Interviewer: The target is a plasmid stabilization protein from unclassified Candidatus Omnitrophota, possibly a single domain of it: MKYDVRFPSGSIEKRFLKALNRISPAGIRDQIKKGILGLADNPRPYGEPKIKPPVEVYEHVAQFRLRVGNYRILYDVDDKRKIVWILALRRRNERTY

The starting design is a 71-residue minibinder: EDEIELFAELFNENEEFTKPFGNYSPREVYEMMKKAGFSSIEILLMAVPSSPKDFKEIYEKIKIIKEYLKQ

Co-folded model of the target and the binder:
Amino acid sequence: MKYDVRFPSGSIEKRFLKALNRISPAGIRDQIKKGILGLADNPRPYGEPKIKPPVEVYEHVAQFRLRVGNYRILYDVDDKRKIVWILALRRRNERTY
Amino acid sequence: EDEIELFAELFNENEEFTKPFGNYSPREVYEMMKKAGFSSIEILLMAVPSSPKDFKEIYEKIKIIKEYLKQ
Repeated sequence: MKYDVRFPSGSIEKRFLKALNRISPAGIRDQIKKGILGLADNPRPYGEPKIKPPVEVYEHVAQFRLRVGNYRILYDVDDKRKIVWILALRRRNERTY
Repeated sequence: EDEIELFAELFNENEEFTKPFGNYSPREVYEMMKKAGFSSIEILLMAVPSSPKDFKEIYEKIKIIKEYLKQ
């Protein structure tokens, strides 16, 4: 079963891809890219529980996260239409404050 | 759509990414990949380089599809 992995808007798309491009280690970029593309085959990877509370990204709500190293990809899943909505790229340690 | 413009911006920022595609413009690369059945996210993620291995794999897929579509 294969899901369509998409961005819900051009602004989210641009912000996400520019943030990804700014990550210096190519290996980390590769891991993130492979993680995102893997969501097409498995939108709920092992060990990826729902976010509590859900995170708002513009008019969208991220209910899931994909963990890749120190990064998190925030996304949502529409099982009815078989779409994975990619919403944000965040770094794990931003809560140190 | 603005996706082609974003792809072109990312594509042109990374000379290592553009080498395997040689004489093709960013628009031509984008359109070839769409015709080959790649999704928009696959195409856009390819323009963010991660390793030389990624370029080789993508280039080989496009080369095979180009050979097939030349008919």

Where do they meet?

Designer: Binder helix 1 lies along target E13, K14, L17, K18 and N21. Helix 4 covers a hydrophobic patch including target V5, F7, I36 and L37, and the following loop reaches target R29, D30 and K33. Every structure and binding outcome here comes from computation rather than experiment.

Interviewer: What does the first candidate, E3S/V48I, do?

Designer: It is expected to help and becomes the working design. In helix 1, serine replaces a like-charge pairing with target E13 by a hydrogen bond. In the loop, the larger isoleucine touches target L17 as well as L20 and N21. Either edit could be responsible.

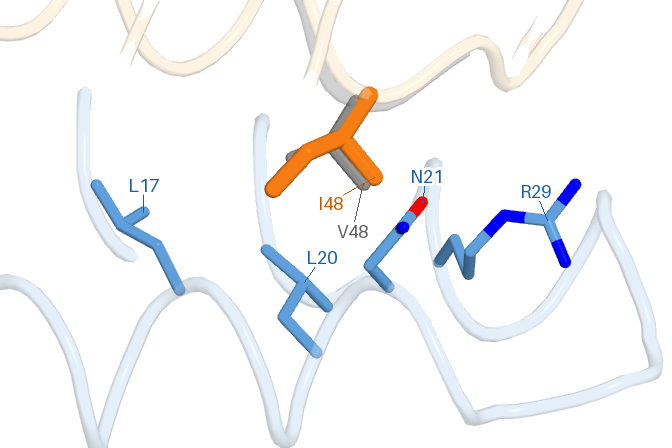
V48I beside target L17, L20, N21 and R29, with the old side chain gray, the new one orange and target residues blue. Dashes in these pictures mark polar contacts in a single prediction; the description keeps to bonds found in a majority of the models.

Interviewer: What about L6W/L45W?

Designer: Predicted affinity is far lower, so both leucines stay. Binder L6 rests against target E13, K14 and L17, and L45 against target K33 and L37. Neither tryptophan can be placed reliably, so crowding by the large rings is only a guess.

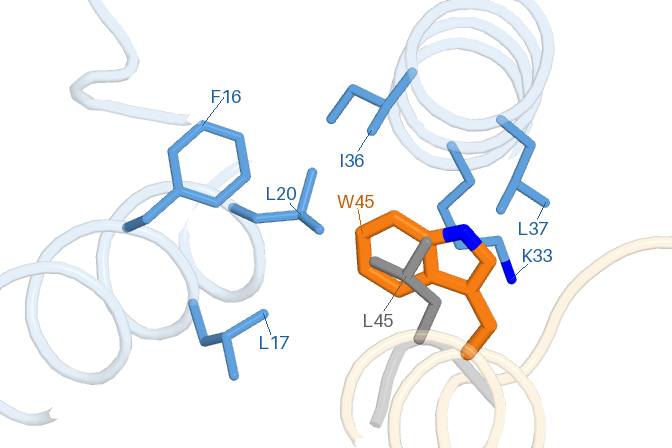
L45W with target F16, L17, L20, K33, I36 and L37.

Interviewer: And I41M/L44D, in helix 4?

Designer: The score is about level, and neither is kept. Flexible methionine reaches beyond target V5 and F7 to R6, I36, L37 and I86. Aspartate still touches target L17 but brings negative charge near target E13. A gain and a penalty may be cancelling.

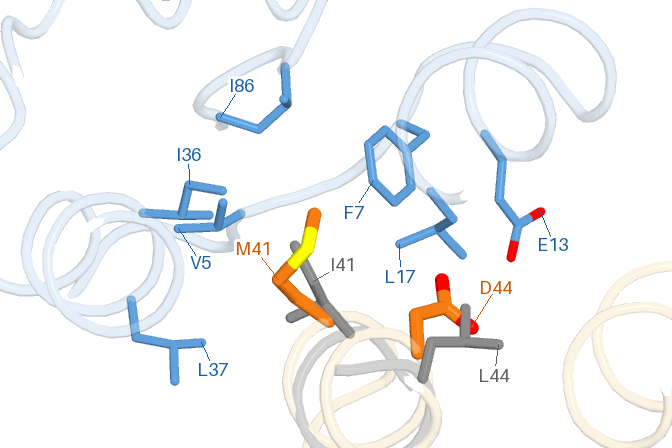
I41M/L44D among target V5, F7, E13, L17, I36, L37 and I86.

Interviewer: How does F11Y/I62V fare?

Designer: Predicted affinity hardly moves, so the working design stands. These positions, in helices 1 and 5, have no lasting contact with the target before or after.

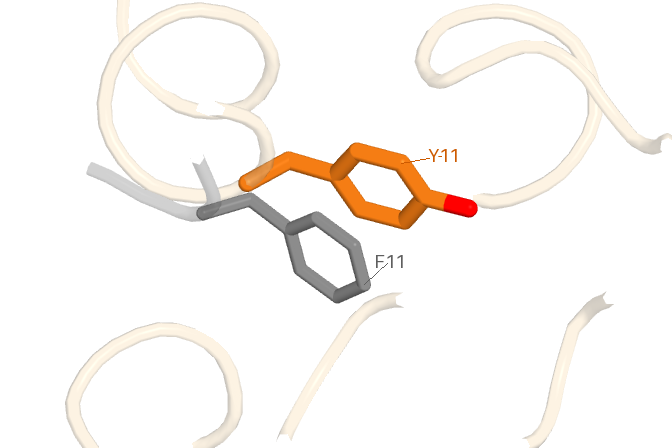
F11Y, with no target residue near enough to draw.

Interviewer: What happens with D54K/F55M, in helix 5?

Designer: This candidate is expected to be a stronger binder, and both edits carry forward. Binder D54 puts one acid beside another, target D30, whereas lysine rests against that residue. Binder S51 also gains hydrogen bonding to target D30. Position 55 makes no steady contact, so relief of repulsion is the likelier explanation, though the edits are not separated.

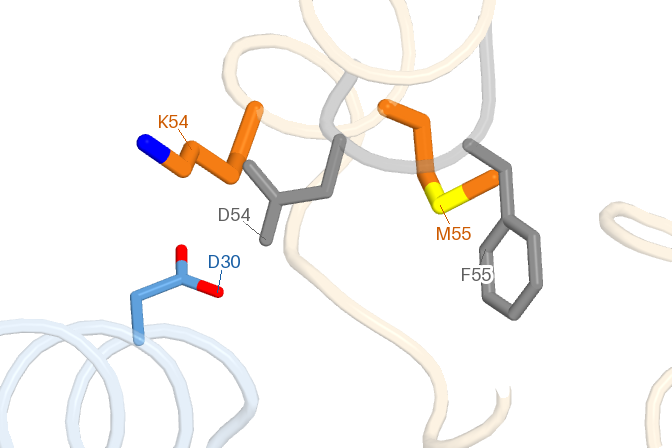
D54K/F55M and target D30, with the old binder laid onto the new pose.

Interviewer: And L6D/S51T?

Designer: It is superior by the score and becomes the working design. In helix 1, aspartate gives up leucine's contact with target L17 but forms a salt bridge to target K14, despite lying near target E13. In the loop, threonine preserves the hydrogen bonding to target D30 and, with its extra methyl group, also meets target A26. Both changes plausibly contribute.

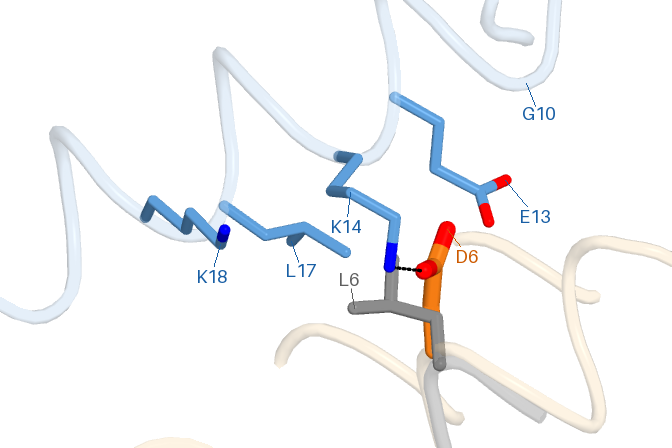
L6D beside target G10, E13, K14, L17 and K18.

Interviewer: What comes of E1N/D2Q/S40V?

Designer: Predicted affinity is higher, and all three are kept. The contacts explain little: position 2 touches target G10 either way, while the terminal residue and position 40, in helix 4, have no steady partner. Elsewhere, binder D6 gains contact with target L17.

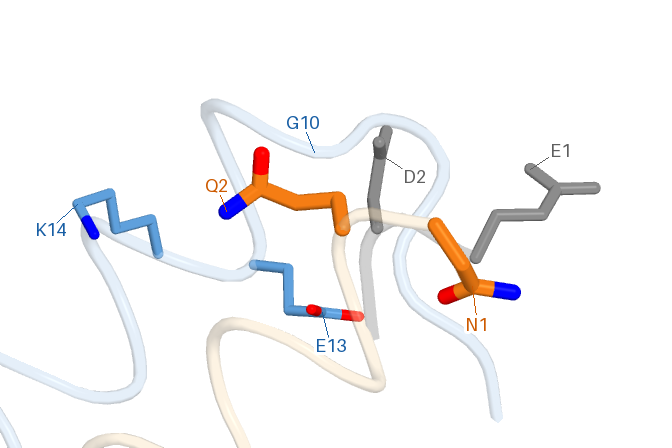
E1N/D2Q near target G10, E13 and K14.

Interviewer: How about E5K/E31N?

Designer: It is expected to make little difference and is set aside. Neither position, in helices 1 and 3, engages the target. Binder D6 and E9 lose their salt bridges to target K14 without evident cost.

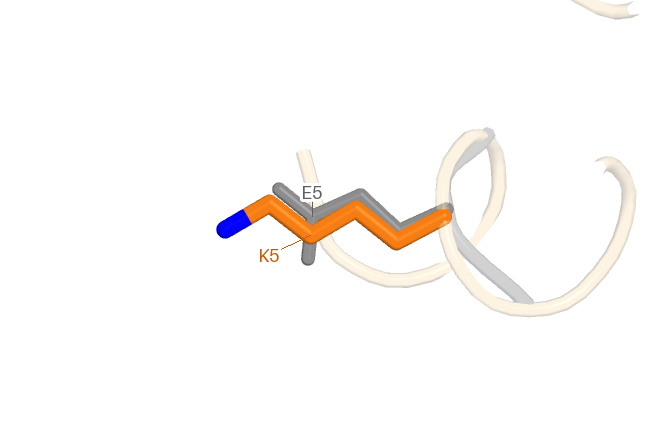
E5K, with no target residue within drawing range.

Interviewer: And Y59A/E67K, in helix 5?

Designer: The score is essentially unchanged, so neither is adopted. Removing a ring and reversing a charge probably matter little here because neither site holds on to the target.

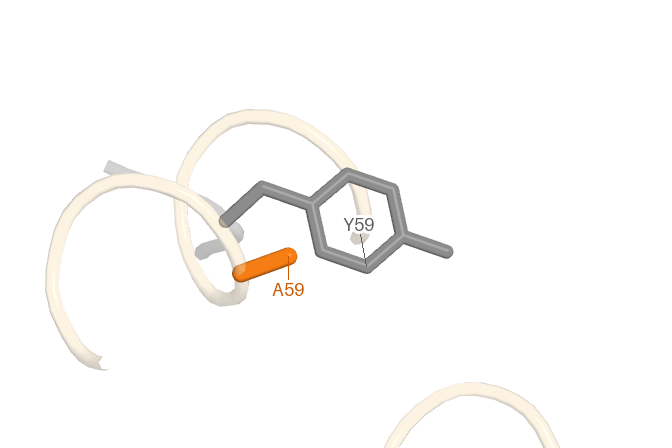
Y59A, with no target residue close enough to show.

Interviewer: What does E13S/I41V do?

Designer: Predicted affinity is similar, and the working design stays. In helix 1, serine drops the hydrogen bond from binder E13 to target N21. The smaller valine still touches target V5 and F7, exchanging I36 for R6. Both lost contacts appear dispensable.

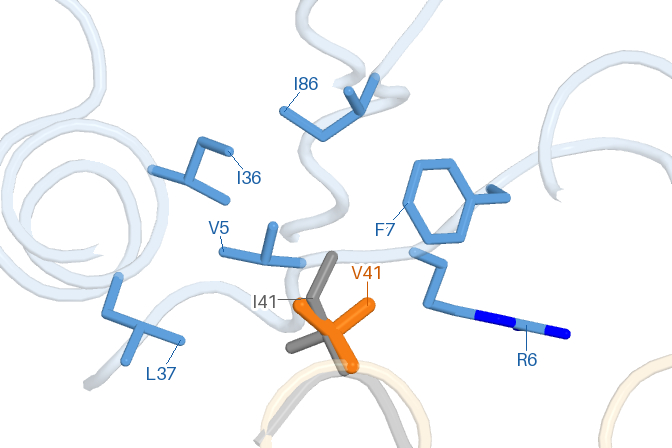
I41V among target V5, R6, F7, I36, L37 and I86.

Interviewer: What about Q2I/L10E, in helix 1?

Designer: The pair is expected to hurt and is dropped. Position 2 still meets target G10. Binder L10 only grazes target L17 and N21, whereas glutamate forms a salt bridge to target K18 and a hydrogen bond to N21. Meanwhile, binder D6 loses its bridge to target K14 and its contact with L17. The new polar contacts may not repay the cost of stripping water from a charge.

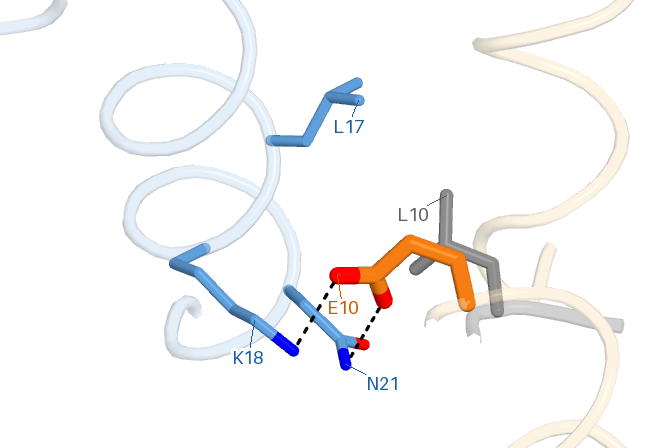
L10E beside target L17, K18 and N21.

Interviewer: And I4L/E31N?

Designer: This candidate roughly ties by the score and is not kept. Position 4, in helix 1, and position 31 both remain without stable target contacts.

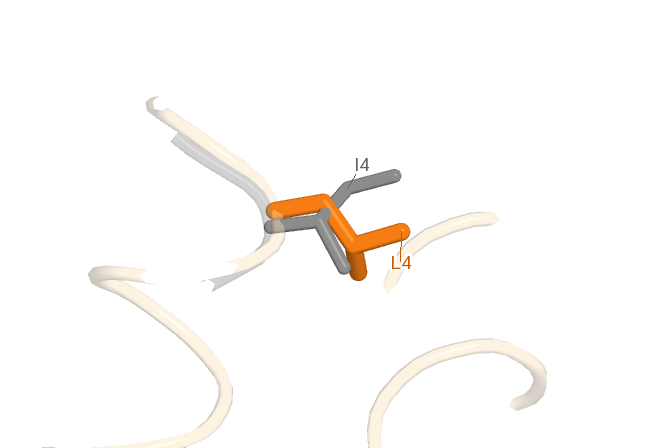
I4L, with no target residue near enough to appear.

Interviewer: How does I41V/T51W fare?

Designer: It is expected to be a much weaker binder and is discarded. Valine again trades target I36 for R6. Tryptophan touches target A26 and G27 but loses threonine's hydrogen bonding to D30, and binder K54 also loses that partner. Since I41V is tolerated alongside E13S, T51W is the likely cause.

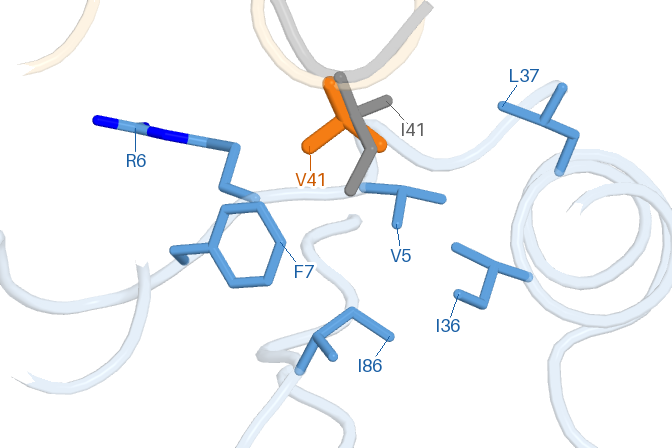
I41V with target V5, R6, F7, I36, L37 and I86.

Interviewer: What about E31N/Y59A together?

Designer: No real change is expected, and the working design stands. As in their earlier pairings, neither edit makes or removes a steady target contact at its own position.

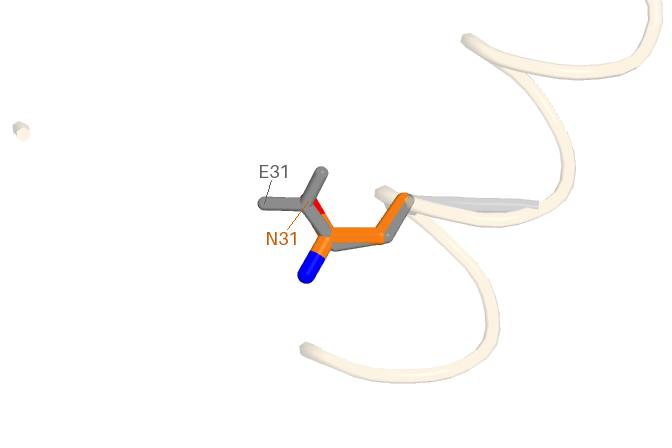
E31N, with no target residue close enough to draw.

Interviewer: And S3Y/T51D?

Designer: It is far inferior by the score, so neither is kept. Tyrosine leans on target E13 without serine's hydrogen bond. Aspartate loses threonine's hold on target A26 and D30, plausibly because the acids repel. Binder D6 also loses contact with target K14 and L17. The damage could start at either edit.

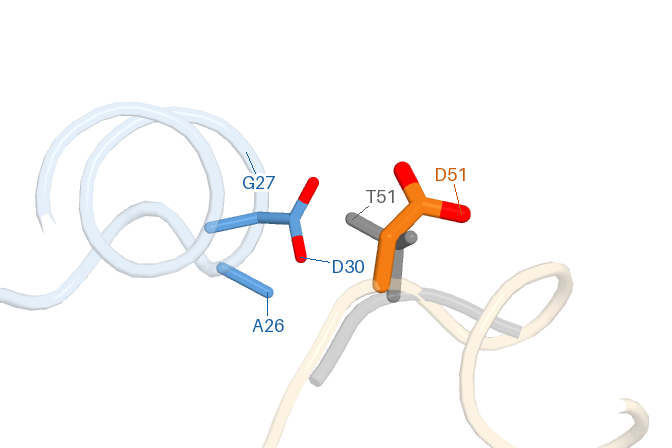
T51D near target A26, G27 and D30.

Interviewer: What happens with S3R/S50Q?

Designer: Predicted affinity is much lower, and both serines stay. Arginine replaces the hydrogen bond to target E13 with a salt bridge. In the loop, the longer glutamine keeps a hydrogen bond to target K33 but loses the one to D30. That loss may be the problem, although arginine's bulk could also hurt.

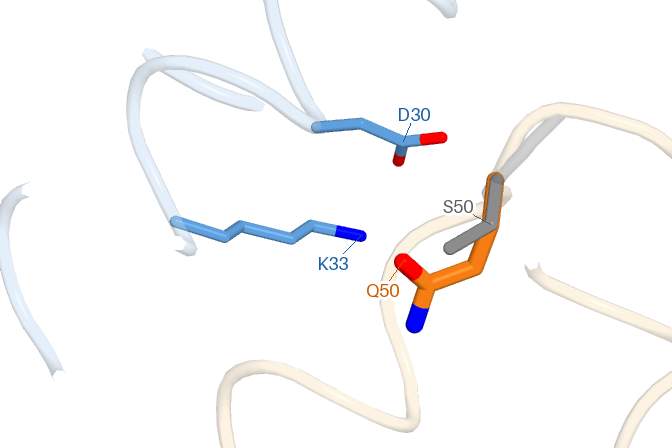
S50Q beside target D30 and K33.

Interviewer: Which design is best overall?

Designer: The one carrying E1N/D2Q/E3S/L6D/S40V/V48I/S51T/D54K/F55M. Its predicted affinity is far higher than the starting design's, and its interface is modelled with confidence. Its sequence is: NQSIEDFAELFNENEEFTKPFGNYSPREVYEMMKKAGFSVIEILLMAIPSTPKKMKEIYEKIKIIKEYLKQ

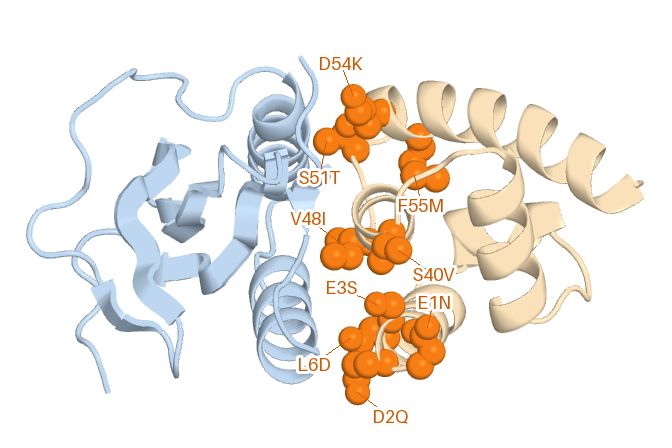
The whole final complex, with the target pale blue, the binder pale orange and side chains that differ from the start as orange spheres.

Interviewer: What does this target want from a binder?

Designer: The predictions favor small hydroxyl side chains facing the target's acids: binder S3 at target E13, and binder S50 and T51 at target D30, with lysine rather than aspartate nearby at binder position 54. Binder D6 and E9 pair with target K14, though extra salt bridges do not guarantee improvement.

Aliphatic side chains carry the hydrophobic contact. Binder I41 covers target V5, F7 and I36; binder L44 meets target F7 and L17; binder L45 meets target I36 and L37; and binder I48 meets target L20. Backbone hydrogen bonds link binder L45 and I48 to target K33, and binder P49 to target R29. Positions 41 and 44 show some tolerance in the combinations tried.

The predictions argue against tryptophans at binder positions 6 and 45 together, and against larger or acidic loop residues that give up hydrogen bonding to target D30. Bulk at binder position 3 is also suspect, though it appears only alongside those loop edits.